Student: The target is a SnoaL-like domain protein from Marinomonas: MNILALSDDEIRDLAEQIWGDMVKGANSKDWALYSKYMLPESADEQARAAVEHQWQYSKMFTSLTEEREFLSVLRQGDHVVVLWKQWSSKVEGDFLVMLYLKSIADEVKVIGSWIR

The starting nanobody, numbered sequentially like the target, is: QVQLQESGGGLVQAGGSLKLSCTASGLTSSSYALGWFRQIARKKREFVASILLIDRSTNYLDSVKGRFIISRDDAKNTLYLQMNSLKPEDTAVYYCAARRGFFGSDDPDNFPYWGQGTQVTVSS

This is the structural model for those sequences.
Amino acid sequence: MNILALSDDEIRDLAEQIWGDMVKGANSKDWALYSKYMLPESADEQARAAVEHQWQYSKMFTSLTEEREFLSVLRQGDHVVVLWKQWSSKVEGDFLVMLYLKSIADEVKVIGSWIR
Amino acid sequence: QVQLQESGGGLVQAGGSLKLSCTASGLTSSSYALGWFRQIARKKREFVASILLIDRSTNYLDSVKGRFIISRDDAKNTLYLQMNSLKPEDTAVYYCAARRGFFGSDDPDNFPYWGQGTQVTVSS
Repeated sequence: MNILALSDDEIRDLAEQIWGDMVKGANSKDWALYSKYMLPESADEQARAAVEHQWQYSKMFTSLTEEREFLSVLRQGDHVVVLWKQWSSKVEGDFLVMLYLKSIADEVKVIGSWIR
Repeated sequence: QVQLQESGGGLVQAGGSLKLSCTASGLTSSSYALGWFRQIARKKREFVASILLIDRSTNYLDSVKGRFIISRDDAKNTLYLQMNSLKPEDTAVYYCAARRGFFGSDDPDNFPYWGQGTQVTVSS
């Protein structure tokens, strides 16, 4: 499946499932669930250590609410970026989630995510 | 072995400009984030600016937007912070920081690699 050929609604549906699982993984500090959709080379020992470091020290990353507001899909060359307004149960404020998705061998993979 | 080294700090009058540099080694791919943070006195380090190398998107602390510009020279493996219209409140030790992987946030607690810092002092 080429994600660049999908409609915004189709991309949103995939991204809601993917980010939903990543939220559950982060909130439970479960690497297997958090990394479920990652491109394998993006999920190596160093990447895992960096993510587990942030779970140890970041209240926001481990207290993400299930509620979030979809904002947009951006098409950027060979990948898409899905945007949400995300909240935390322990840290006040609006956070921007950027989820980076790319099709590799007809599978949709996460190549990155950043919360701002 | 990620190594970060800041330079370019110093004393400047209010309204002036400085350009900070950070040379980075041991980051051999585009799979990381780079940021500038600052520490004022005994307070916690606060986020100033970041750039994500996946798409070169940037973010800034609200109080520095329009005054500070983060950029990177890929050929020199150097991160820059152009600081314009400096105010006494910008006086701090400025740190370059890095994180491997594309999974994170601009919170300083999420950056495992830090330079030693460079002092910026803005006199009134």

Tutor: All structures and outcomes here come from comparing computed predictions, and none is measured.

Student: I need a binder at least as good as the starting one. Does S31Y clear that bar?

Tutor: Yes, it is predicted to match it. In CDR1, S31 has no stable partner, while tyrosine rests against target E41. Binder F102 and F103 lose packing on target I111 and S113, which may offset that gain. The starting nanobody remains the parent sequence.

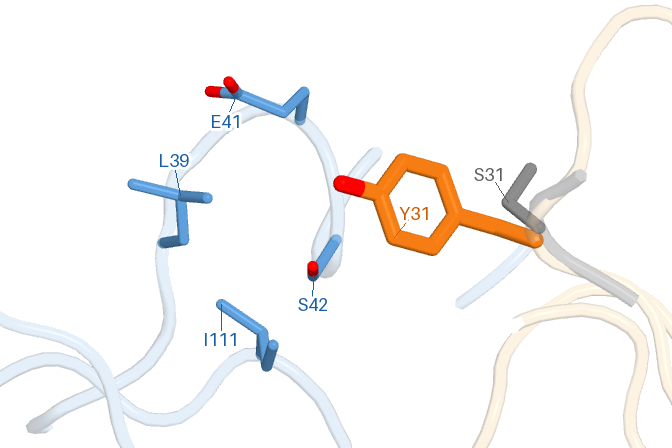
S31Y is shown with target L39, E41, S42 and I111, with the old side chain gray, the new one orange and target residues blue. Throughout, dashed lines are the polar contacts of just the one model drawn; the text counts only contacts that most of the models share.

Student: What is the expected binding outcome of S57D with D109E?

Tutor: Probably diminished binding. In CDR2, D57 turns a glancing contact with target R116 into a salt bridge, but binder T58 loses its backbone hydrogen bond to that arginine. In CDR3, E109 keeps the bond to target H53 but leaves target Y57, and binder G104 loses its backbone pairing with target S113. Neither swap can be blamed alone, and both are dropped.

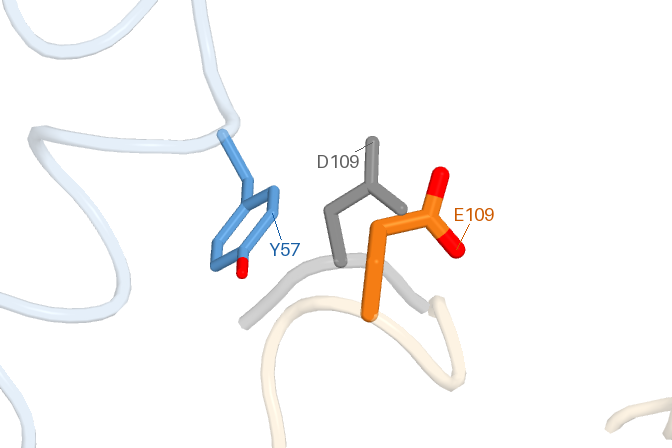
D109E is shown with target Y57.

Student: Tighter or looser binding after L52F?

Tutor: Looser, by prediction. L52 in CDR2 lies against target W114 and R116, whereas phenylalanine trades R116 for target Y100. CDR3 contacts also rearrange, suggesting that the larger ring disturbs the surrounding fit. Leucine stays.

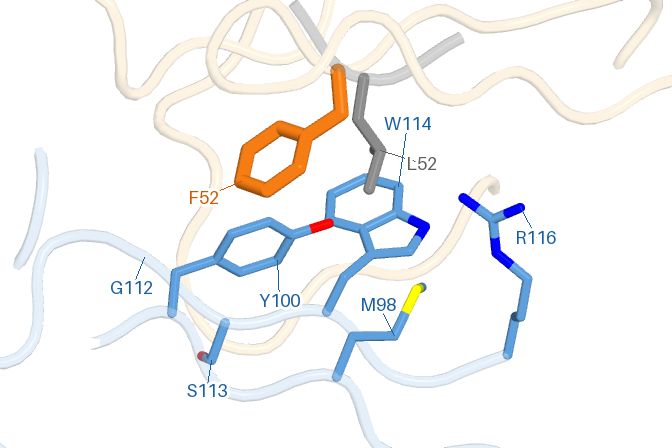
L52F is shown with target M98, Y100, W114 and R116.

Student: Is L52D at least as good as the parent sequence?

Tutor: No, it is predicted to fall far short. The binder cannot be placed reliably, so there are no new contacts to read. Aspartate might seem suited to target R116, but it probably sacrifices leucine's nonpolar packing on target W114 and buries a charge.

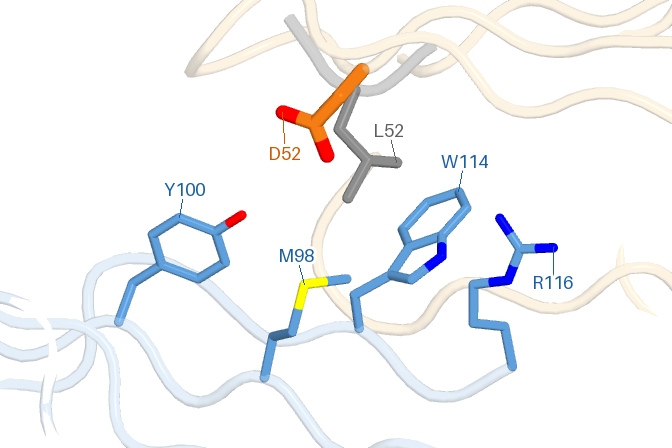
L52D is shown with target M98, Y100, W114 and R116.

Student: What should I expect from N110G?

Tutor: Improved predicted binding. N110 in CDR3 leans on target Q54, while glycine only grazes target H53 and Q54. Binder D106 gains a backbone pairing with target I115, and binder D107 a hydrogen bond to target S58. Removing the side chain may let the loop settle better. N110G joins the parent sequence.

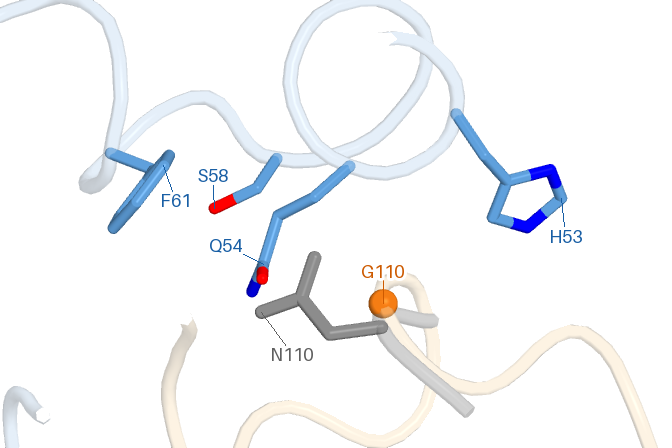
N110G is shown with target H53, Q54, S58 and F61.

Student: Tighter or looser with G101L, F102W, G104P and G110P together?

Tutor: Far looser in the prediction, with no dependable binding arrangement. In the parent sequence, F102 pairs backbone to backbone with target S113, and G104 with target S113 and I115. Proline restricts the backbone and lacks an amide hydrogen, so it could disrupt this pairing, but these CDR3 swaps cannot be judged separately. None is kept.

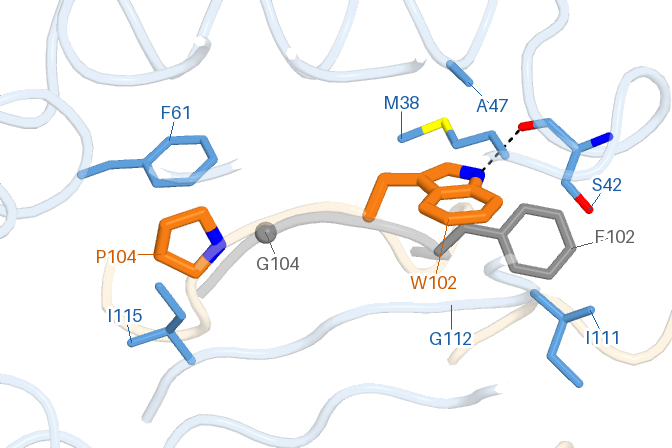
F102W and G104P are shown with target M38, S42, F61, G112 and I115.

Student: Does G110Y meet the standard of the parent sequence?

Tutor: No, its predicted binding falls short. Unlike glycine, tyrosine lies against target Q54, S58 and F61 and hydrogen bonds to S58. However, binder R99 and R100 lose packing on target A50 and Q46, and a backbone bond to target S113 moves from binder F102 to G101. Bulk here seems to displace the loop, so glycine stays.

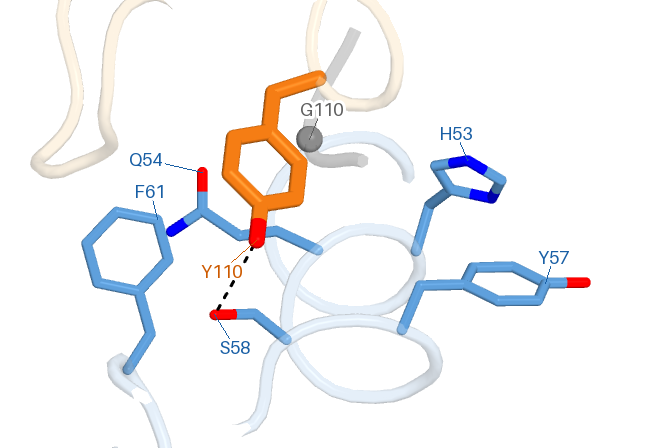
G110Y is shown with target H53, Q54, Y57, S58 and F61.

Student: What is the expected outcome of L52E with N59Q?

Tutor: Probably greatly diminished binding, and no trustworthy complex emerges. Both original CDR2 residues touch target R116, and L52 also covers target W114. The resemblance to L52D suggests that an acid is unwelcome at 52, though N59Q may contribute. Both are discarded.

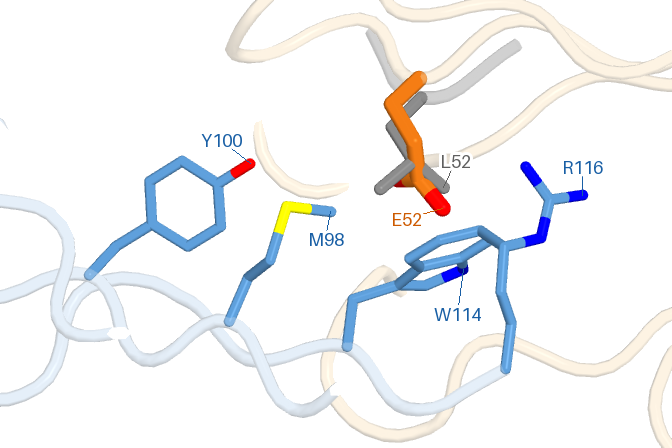
L52E is shown with target M98, Y100, W114 and R116.

Student: Tighter or looser after D107Y?

Tutor: Neither, really, as modelled. This CDR3 position exchanges a hydrogen bond to target S58 for packing against target M60 and F95. The polar and nonpolar contacts may be worth about the same, and the parent sequence keeps D107.

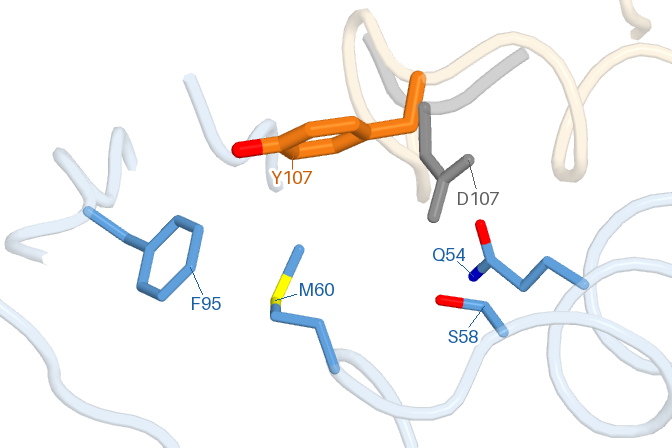
D107Y is shown with target Q54, S58, M60 and F95.

Student: Does a design with S31Y and F102L clear the bar?

Tutor: Yes, and it is predicted to surpass it. Y31 reaches target S42, where serine had no lasting contact, and L102 preserves the backbone pairing with target S113. Binder R100 gains a hydrogen bond to the backbone of target E41, although the bonds gained with N110G disappear. S31Y alone was neutral earlier, hinting that F102L or the combination matters. Both are carried forward.

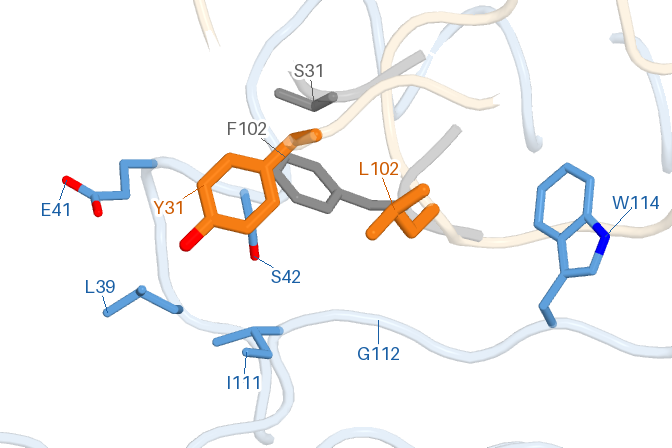
F102L and S31Y are shown with target L39, E41, S42, G112 and W114.

Student: What do you expect from Y31M, T58Y, N59Q and D106I?

Tutor: Much weaker predicted binding, with the binder shifting position. D106 in CDR3 hydrogen bonds to target W114 and forms a salt bridge with target R116, and isoleucine can do neither. Binder positions 50 and 58 also lose their bonds to R116, though Q59 still touches it, and M31 meets target G112 instead of S42. Dismantling the network around R116 is a plausible cause, but no swap is isolated. All are dropped.

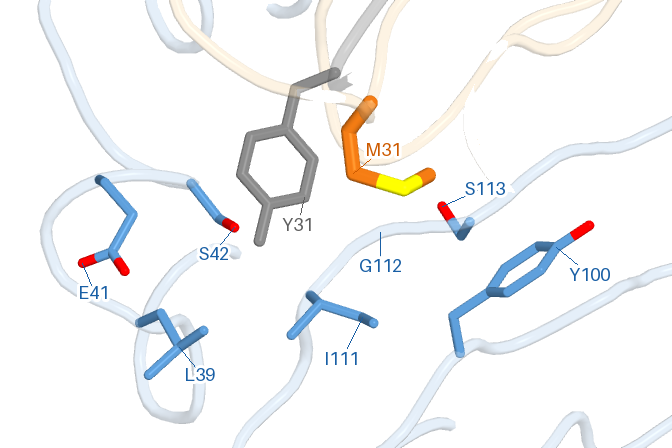
Y31M is shown with target L39, S42, I111 and G112.

Student: Tighter or looser with L102F and G104L?

Tutor: Much looser, the prediction says. F102 adds packing on target Y100 and W114, and L104 on target V51, Q54 and F61. Yet position 104 loses its backbone pairing with target I115, and binder L52 and S57 lose contacts with target R116. The added bulk may pull the loops out of alignment. Neither swap stays.

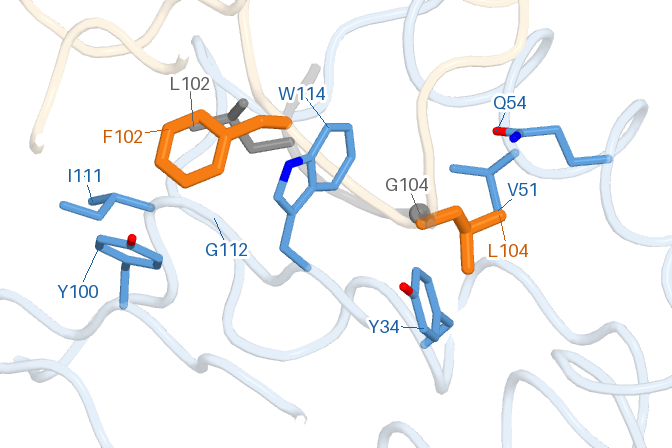
G104L and L102F are shown with target V51, Q54, Y100, G112 and W114.

Student: Is F103G at least a match for the parent sequence?

Tutor: Yes, and it is expected to bind better. F103 in CDR3 nestles among target residues including M22, Y34, M38 and V110. Glycine gives that up, but its backbone hydrogen bonds to target Q54 and S113, and binder G101 also pairs with S113. Its flexibility may let the loop follow the target strand more closely. F103G enters the parent sequence.

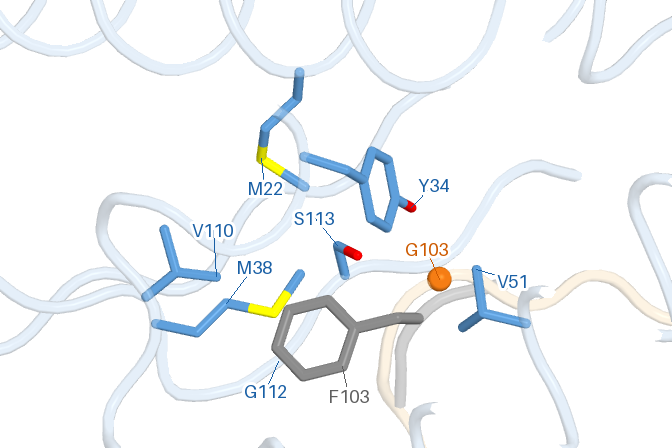
F103G is shown with target M22, Y34, M38, V110 and S113.

Student: What is the expected outcome of G101L, L102N, D109E and G110S?

Tutor: Probably improved binding. L101 keeps the backbone pairing with target S113 and adds nonpolar packing on target Y100, G112 and W114. N102 replaces leucine's packing with hydrogen bonds to target Y34 and the backbone of A47. E109 loses the bond to target H53, while the small S110 gains one to target Q54. All are kept and share the credit. G101L and D109E each appeared in a losing design earlier, so a group's result need not apply to every member.

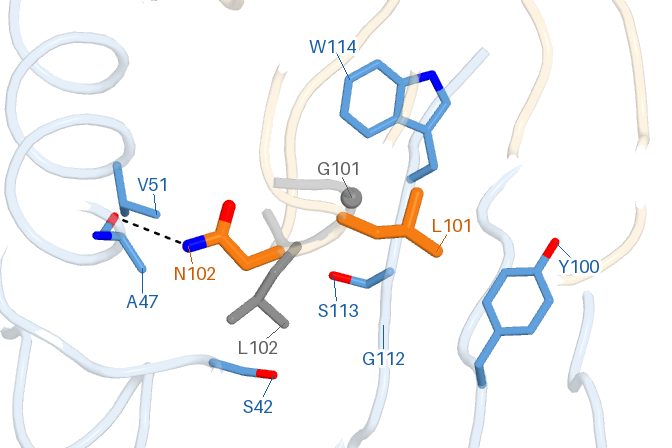
L102N and G101L are shown with target A47, Y100, G112, S113 and W114.

Student: Tighter or looser after S105N?

Tutor: Neither, by prediction. S105 in CDR3 touches target F61, and the longer asparagine also reaches target I115. A polar amide probably gains little from these nonpolar neighbours, and serine remains.

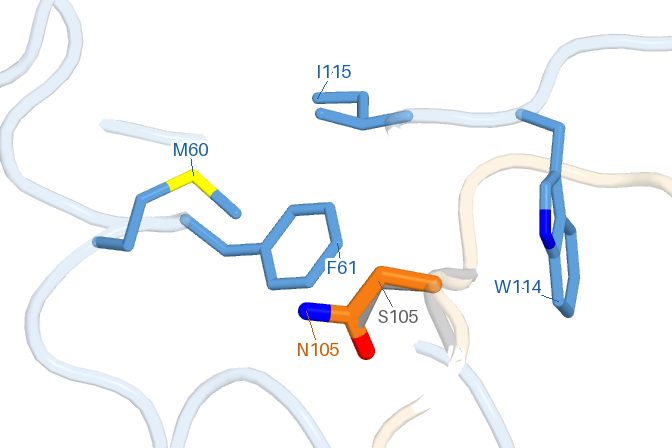
S105N is shown with target M60, F61, W114 and I115.

Student: Does S57T with L101F clear the bar?

Tutor: No, it is predicted to fall short. S57 in CDR2 hydrogen bonds to target R116, which threonine merely brushes. F101 retains leucine's contacts, but binder L52 loses target M98 and R116, and binder D55 its bond to target Q76. Either larger side chain could be nudging CDR2 aside, and neither is adopted.

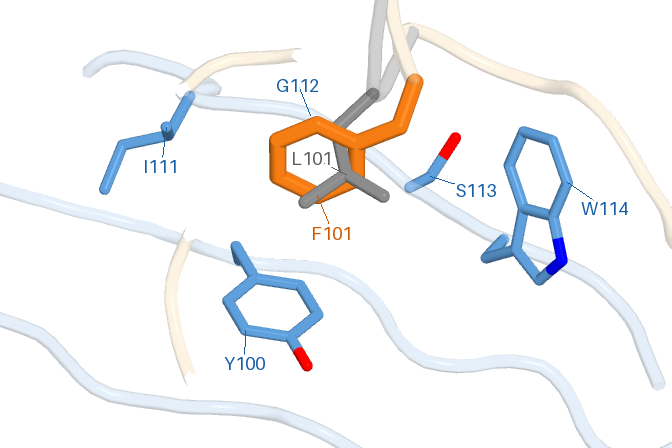
L101F is shown with target Y100, G112, S113 and W114.

Student: What should N102Y do to binding?

Tutor: It is expected to leave it about unchanged. Asparagine's hydrogen bonds to target Y34 and A47 give way to ring packing against target Y34, M38, V110 and G112. This site appears to accept either chemistry, and N102 stays.

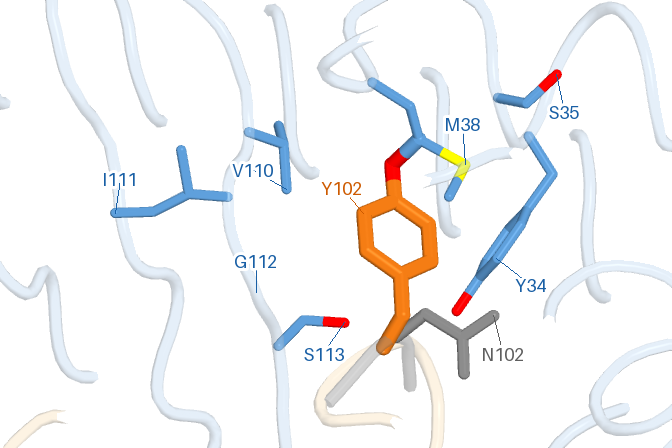
N102Y is shown with target Y34, M38, V110 and G112.

Student: Tighter or looser with D55T and E109G?

Tutor: Far looser, as computed. D55 in CDR2 rests against target Q76 and Y100 and hydrogen bonds to both, while threonine scarcely reaches them. Position 109 only skims target H53 either way. Losing the carboxylate's bonds is the likelier explanation, though glycine could also loosen CDR3. Both swaps are dropped.

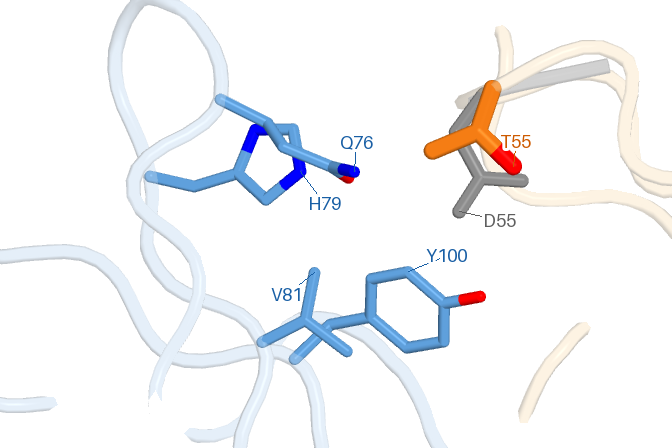
D55T is shown with target Q76, H79, V81 and Y100.

Student: Which design is best overall?

Tutor: The one carrying S31Y, G101L, F102N, F103G, D109E and N110S relative to the start. It is predicted to bind far better than the starting nanobody, with a confidently modelled interface.

Its sequence is: QVQLQESGGGLVQAGGSLKLSCTASGLTSSYYALGWFRQIARKKREFVASILLIDRSTNYLDSVKGRFIISRDDAKNTLYLQMNSLKPEDTAVYYCAARRLNGGSDDPESFPYWGQGTQVTVSS

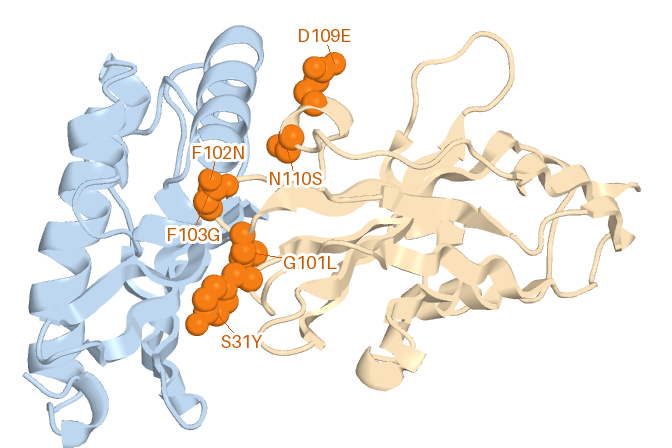
The whole final complex is shown with the target pale blue, the binder pale orange and side chains that differ from the start as orange spheres.

Student: What does this target want from a binder?

Tutor: The predictions favor a CDR3 whose backbone pairs with the target strand at S113 and I115. That goes with glycines at binder 103 and 104, leucine at 101 against target Y100 and W114, and a small glycine or serine at 110.

They also favor surrounding target W114 and R116, with nonpolar packing from binder A33, L52 and F111, hydrogen bonds from binder S50 and S57, and the acidic binder D106. Binder D55 supplies a carboxylate for target Q76 and Y100. Several of these preferences rest on contacts or grouped swaps alone. Binder positions 31, 102, 105 and 107 appear more tolerant.

The predictions argue against an acid or a bulky ring at binder 52, bulk at 104 or 110, prolines in that stretch, and removing D55 or D106. They favor added packing only where it preserves the backbone pairing and the polar network around target R116.